The starting design is a 71-residue minibinder that rests an extended loop and its third strand against a SnoaL-like domain-containing protein from Actinomycetes. All structures and outcomes described here are computed predictions, and no binding has been measured.

Target: MTPEDTTAWSLARLNTSFFHHYDRREYDELLELFAPDALYEVHGRKLRGHAEIQDVLNARSGPEVTVRHLVANQHFHSIGDGTAQATVSLLAYGGPTPVDDGPALYPAANAGHIVELDDHYRLDNGHWRITHRAARPILAPAPDKTSSS

Starting design: HEPIDEFVADSDIMDPYLVEAIKDRVEEVNEREGLKAGDKVYVDFEGWQYVFELTDKDYLKFLRATYIGKQ

Co-folded model of the target and the binder:
Amino acid sequence: MTPEDTTAWSLARLNTSFFHHYDRREYDELLELFAPDALYEVHGRKLRGHAEIQDVLNARSGPEVTVRHLVANQHFHSIGDGTAQATVSLLAYGGPTPVDDGPALYPAANAGHIVELDDHYRLDNGHWRITHRAARPILAPAPDKTSSS
Amino acid sequence: HEPIDEFVADSDIMDPYLVEAIKDRVEEVNEREGLKAGDKVYVDFEGWQYVFELTDKDYLKFLRATYIGKQ
């Protein structure tokens, strides 16, 4: 396994761990995956450092909404000495958390989104961390047009 | 009333056109009556009513969506 392959595996694991914590609202664990001075760009806002990132996380819906982000197509297009860059795809779904054991149901407006992440990472004392994450919406479900006469 | 630079924290699971409708509604209500932290914003979109709560940092927290039928 090349050093580049080892780095790509470590970062792929970082990203699957990230969205595991994100979806379960485990924000202490999530913030540890960001560098202390990380830049998170989302929907026209630039959030610098753990405090600003935590503020946006705390504004997310609570456990009454079920959400899952599936990580895919992780392309690590630059790997340097203790640094890397990637484009990562996310498939995201959300809906109201059921009161029973069944799966969550979701409104059509929340049906599958593709988001792309443009990422930079740094190895700090044996731990890979995100230094810059820029999220871009790429695909969204079309509005439901139902004809009735 | 002072302009609001609102941000929809759950927008990565929402229709982007819904996000635009939310912003338009926030602007409309804020201009008409003013909005402050703790206020709810109601948005009808594509047969659903979405409810958000404005926070003290201008984030809109998604609370729920209810199907209300075609309009």

Along the binder's loop, F7 lies against target V42, H43, R45 and V56, and I13 against target V67, Y93 and G94. Between them, binder D10, S11 and D12 hydrogen-bond to target S61, H43 and H69, respectively. From the third strand, binder Y59 and K61 meet the target helix around A59, while F62 touches target V65. Each trial makes one mutation in the incumbent, the best binder design so far.

## Trial 1: E46W

With E46W, the binder is predicted to hold the target much more loosely. Binder E46 sits in a loop and only grazes target D144, and with tryptophan there the binder has no reliable placement. So marginal a contact does not explain the loss.

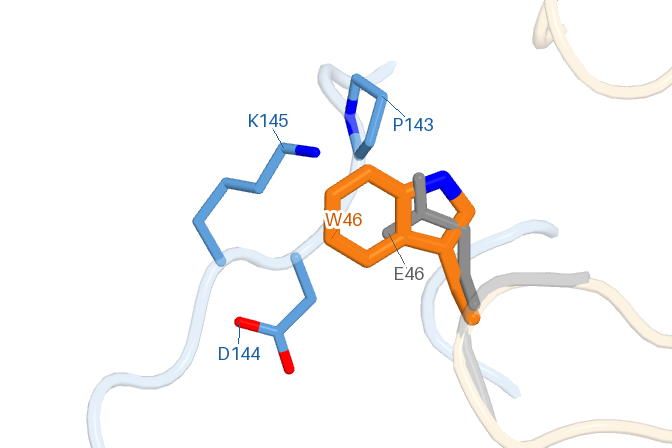
E46W is laid onto the earlier pose near target P143, D144 and K145, with the old side chain gray, the new one orange and target residues blue. The close-ups each come from a single predicted structure, whose polar contacts are dashed; the description keeps to bonds found in a majority of the models.

## Trial 2: F62A

F62A leaves the design a far weaker binder in the prediction. Binder F62 reaches from the third strand to target V65, whereas the alanine variant finds no convincing position. A methyl group may be too short to maintain that hydrophobic contact.

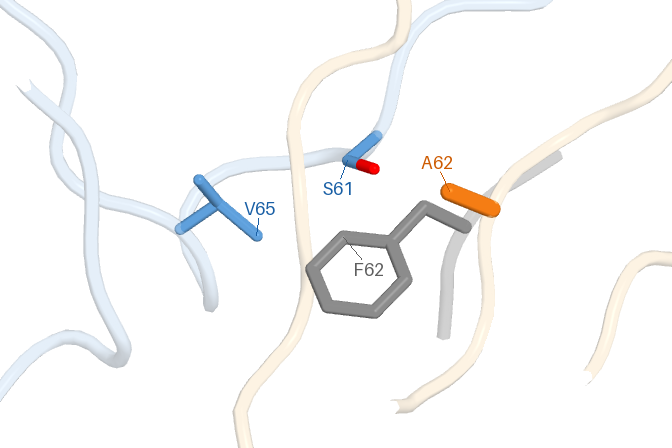
F62A is shown with target S61 and V65.

## Trial 3: D15K

The predicted effect of D15K on binding, judged against the incumbent, is a large reduction. Binder loop residue D15 only brushes target A109 and P143, yet the lysine variant cannot be placed with confidence. The contacts offer little explanation, but an aspartate just before a helix often stabilizes its first turn, a role lysine fills poorly.

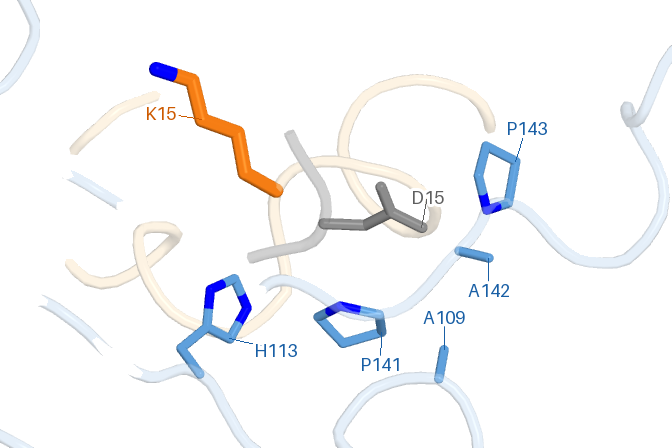
D15K is shown with target A109, H113 and P141 to P143.

## Trial 4: F7S

Computed against the incumbent, F7S is strongly negative for binding. The ring of binder F7 covers target V42, H43, R45 and V56, and with serine the arrangement of the complex becomes uncertain. The mutation both removes bulk and adds polarity, so this trial cannot say which matters.

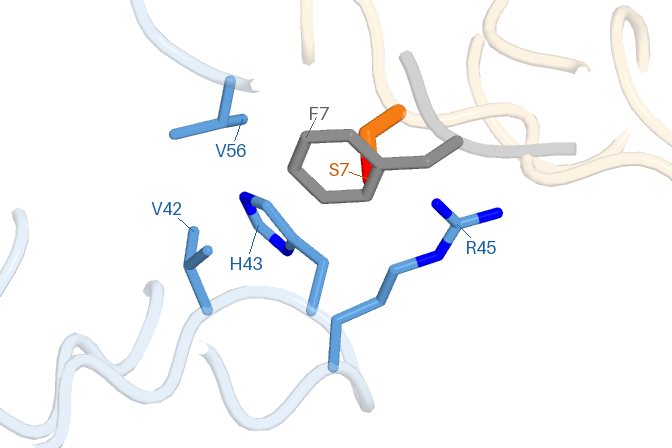
F7S is laid onto the earlier pose beside target V42, H43, R45 and V56.

## Trial 5: Y59H

If Y59H were made, binding would be expected to suffer severely. Binder Y59 spans target R45, on a strand, and D55, V56 and A59, on a helix. The histidine variant has no dependable pose, perhaps because its smaller, more polar ring cannot bridge these surfaces.

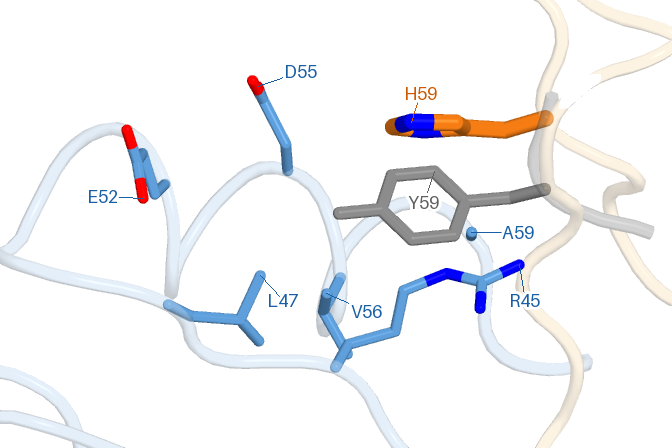
Y59H is shown among target residues including R45, D55, V56 and A59.

## Trial 6: P16Y

With P16Y, the modelled binder grips the target far more loosely. Binder P16, in the first helix, lightly touches target H113 and A140, while the tyrosine variant settles nowhere clearly. Proline may help by fixing the backbone where the loop ends, or tyrosine may simply be too large.

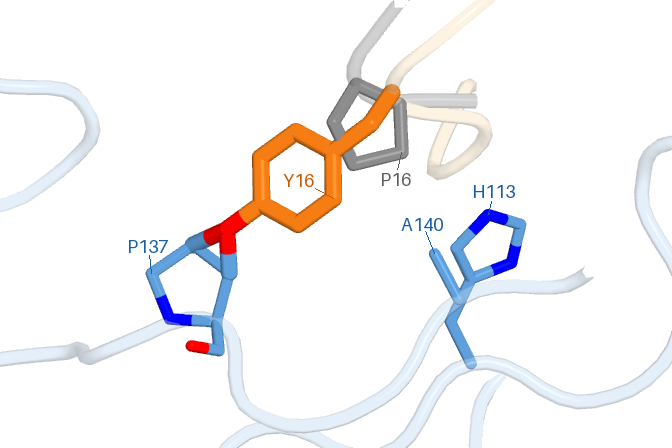
P16Y is shown with target H113, P137 and A140.

## Trial 7: A65M

A65M makes the design a much stronger predicted binder, and this variant replaces the starting design as the incumbent. Binder A65, on the third strand, has no lasting contact, but methionine reaches target G94, G95, P96 and P107. A flexible, nonpolar chain plausibly suits this surface of glycine backbone and proline rings.

The pose also shifts. Binder D5 gains a salt bridge to target R45, binder D10 meets target R60, and binder W48 meets target P96. Backbone hydrogen bonds from binder M14 to target H113 and from binder K57 to target R45 are lost.

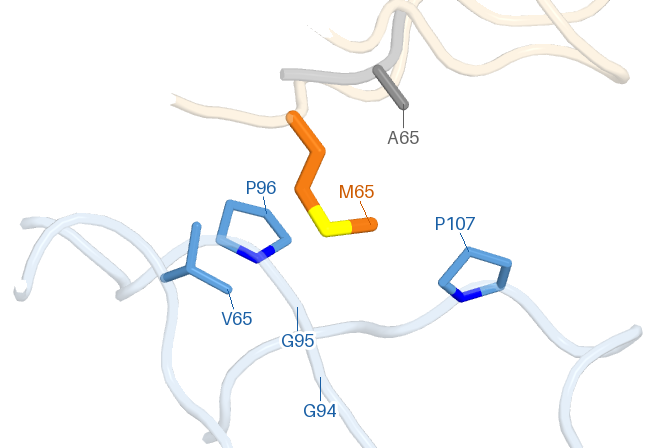
A65M is shown with target V65, G94, G95, P96 and P107.

## Trial 8: M65Q

Judged against the new incumbent, the computed effect of M65Q is a steep reduction in binding. Where binder M65 lies across target G94 to P96 and P107, glutamine yields no trustworthy pose. The side chains are similar in length, which suggests that this patch needs nonpolar character as well as reach.

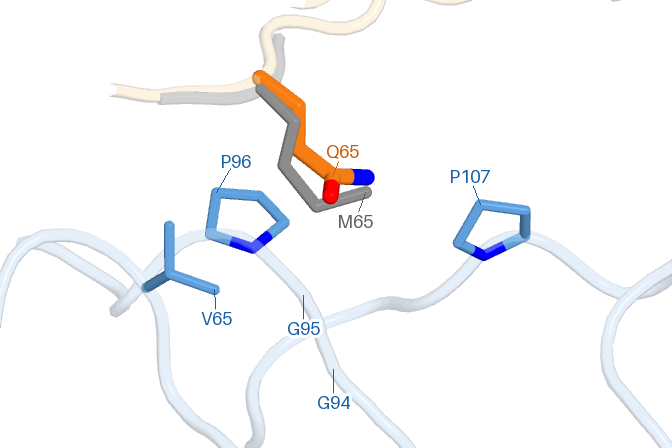
M65Q is laid onto the earlier pose beside target V65, G94 to P96 and P107.

## Trial 9: K70L

The computed outcome of K70L is strongly negative for binding. Binder K70, in the terminal loop, has no persistent contact with the target, yet the leucine variant cannot be reliably positioned. The interface contacts do not account for this result.

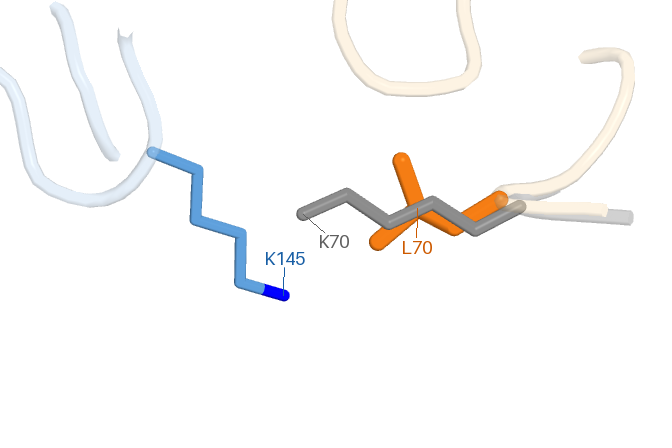
K70L is laid onto the earlier pose near target K145.

## Trial 10: A9M

If A9M were made, binding would be expected to weaken. In the incumbent, binder A9 sits against target V56, whereas methionine only skims target H43. Nearby, binder F7 gains a backbone hydrogen bond to target R45 but leaves V42 and H43, and binder D5 loses its salt bridge. The longer side chain appears to displace the loop.

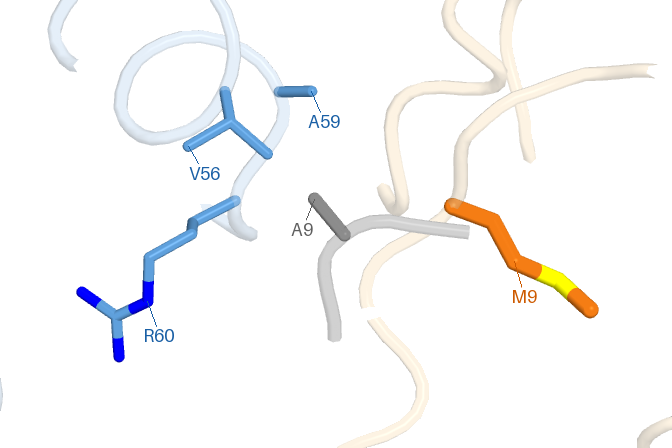
A9M is shown with target V56, A59 and R60.

## Trial 11: F62L

With F62L, the binder is predicted to hold the target much more tightly, and the mutation joins A65M in the incumbent. Phenylalanine touches target S61 and V65, while leucine keeps only S61. Binder D10 now rests on target S61, and binder K61 trades hydrogen bonds to the backbone of target N58 and R60 for packing against R60. Given the loss with alanine, leucine may supply enough hydrophobic bulk while letting its neighbours settle better than a rigid ring does.

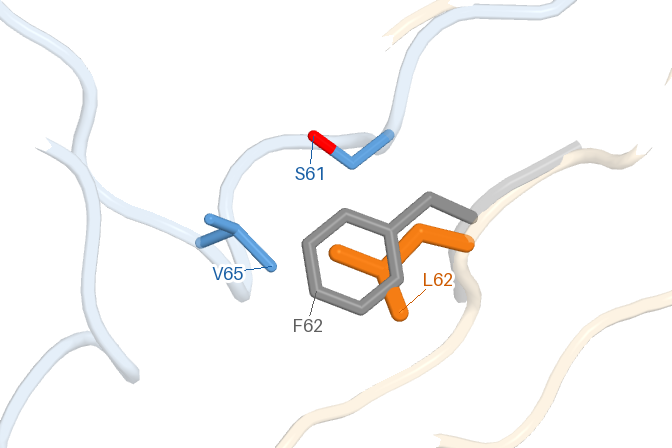
F62L is shown with target S61 and V65.

## Trial 12: F7A

F7A leaves the design a stronger predicted binder and is carried forward with A65M and F62L. Alanine keeps the contact with target R45 and gives up V42, H43 and V56. Binder V8 and A9 gain backbone hydrogen bonds to target H43, and binder D12 settles against target H69. Packing is lost between binder D10 and target R60, and between binder S11 and target H43.

Removing the ring seems to let the loop backbone approach the target. Serine is also small, so its earlier loss may reflect polarity, although that trial also lacks the other two mutations.

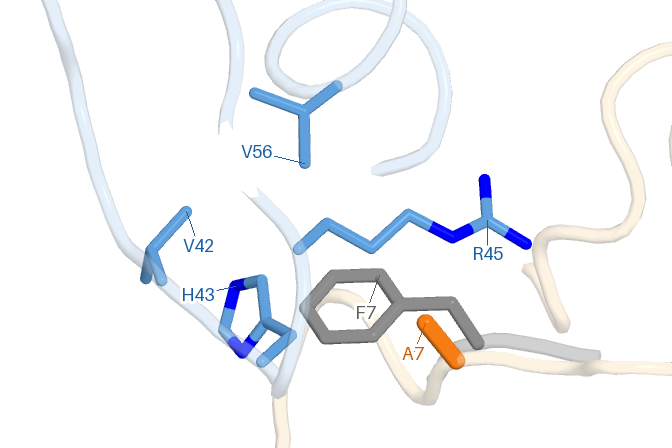
F7A is shown with target V42, H43, R45 and V56.

## Trial 13: M14L

The predicted effect of M14L, relative to the incumbent, is a reduction in binding. Both side chains at this binder loop position make only glancing contact with target N110 and H113, so the contacts leave the difference unexplained.

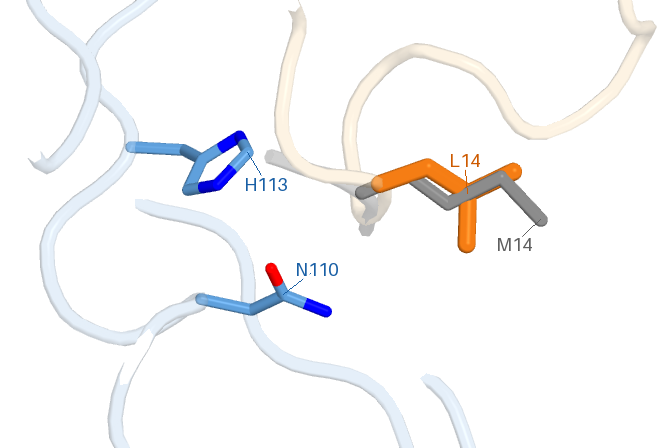
M14L is shown with target N110 and H113.

## Trial 14: L62Y

Computed against the incumbent, L62Y is sharply negative for binding. Binder L62 now touches both target S61 and V65, as does tyrosine. The losses lie elsewhere, as binder A7, D10 and P16 stop packing against target R45, S61 and A140, respectively. Like the comparison with phenylalanine, this suggests that an aromatic ring here interferes with the seating of the loop.

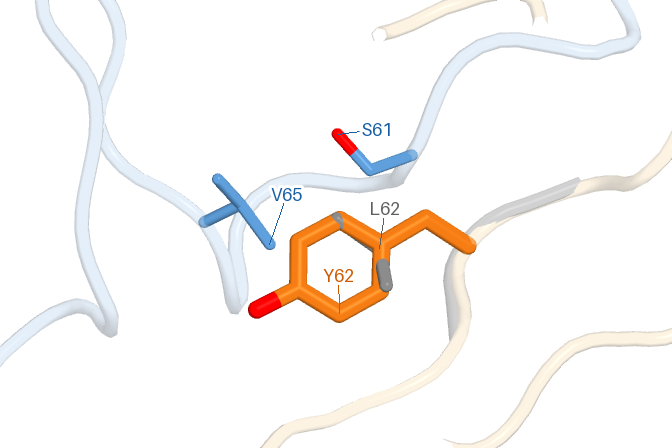
L62Y is shown with target S61 and V65.

## Trial 15: A9F

If A9F were made, predicted binding would be badly compromised. Binder A9 nestles against target A59 and R60 and makes a backbone hydrogen bond to H43. Phenylalanine instead leans on H43, and the pose shifts. Binder D12, M14 and D15 gain contacts with target V67, V115 and H113, but binder D5 and A7 lose their hold on target R45, and binder V8 loses its bond to target H43. As with methionine, the likely problem is too much bulk.

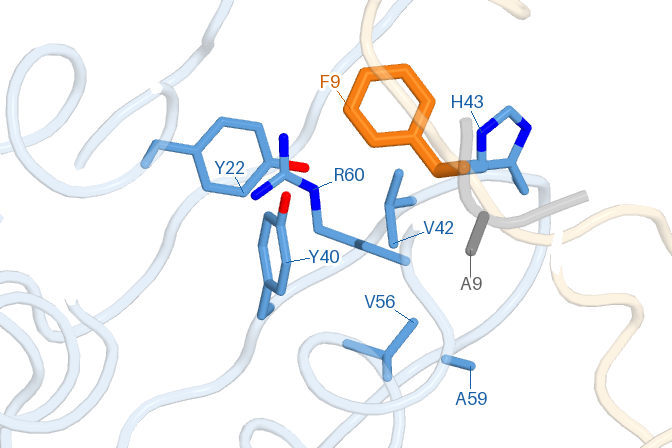
A9F is shown among target residues including Y22, H43, V56, A59 and R60.

## Trial 16: D58Y

With D58Y, the binder is predicted to attach far more loosely. This third-strand position keeps its backbone hydrogen bond to target R45, but the binder's loop rearranges. Binder E6 replaces D5 in bonding to R45, and binder A7 loses its contact there. Binder V8 exchanges its hydrogen bond to target H43 for packing against H43 and R45. The harm therefore appears indirect, arising from a disturbed pairing of loop and target.

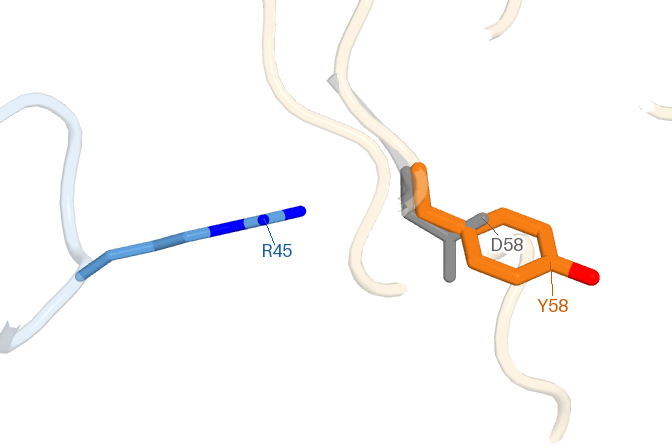
D58Y is shown with target R45.

## Trial 17: W48S

W48S leaves the design a weaker binder in the prediction. From the binder's second strand, W48 covers target P96, Y106 and P107, whereas serine scarcely reaches P107. Binder Y59 gains a hydrogen bond to target R45, and binder D10 loses its packing on target S61. The broad indole ring probably matters because it complements the target's proline and tyrosine rings.

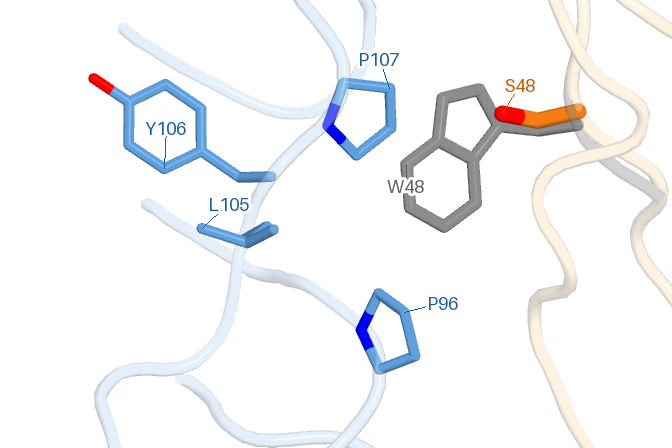
W48S is shown with target P96, L105, Y106 and P107.

## What the target wants from a binder

The best design overall carries F7A, F62L and A65M. It is predicted to bind far better than the starting design, with a confidently modelled interface.

Final design: HEPIDEAVADSDIMDPYLVEAIKDRVEEVNEREGLKAGDKVYVDFEGWQYVFELTDKDYLKLLRMTYIGKQ

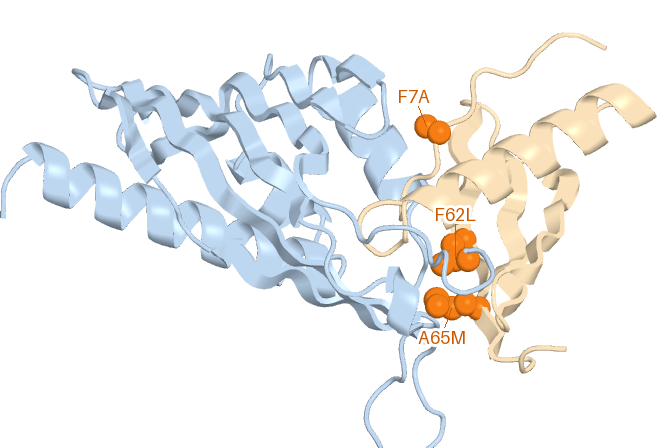
The final complex shows the target in pale blue and the binder in pale orange, with side chains that differ from the start as orange spheres.

The predictions favor a binder loop that lies close along target H43 and R45, held by backbone hydrogen bonds, with alanine at binder positions 7 and 9. Further along, binder D10, S11 and D12 supply hydrogen bonds and I13 supplies hydrophobic contact, although no trial varies these residues.

On the binder's strands, the predictions favor methionine at 65 and tryptophan at 48 to cover the target patch around P96 and P107. They also favor tyrosine at 59 to span target R45 and the neighbouring helix, and a medium-sized aliphatic leucine at 62 beside target S61 and V65.

They disfavor bulk at binder position 9, alanine or an aromatic ring at 62, and the polar replacements tried at 7, 48, 59 and 65. They also favor keeping binder M14, D15, P16, E46, D58 and K70, a reminder that a side chain with little direct contact is not necessarily free to change.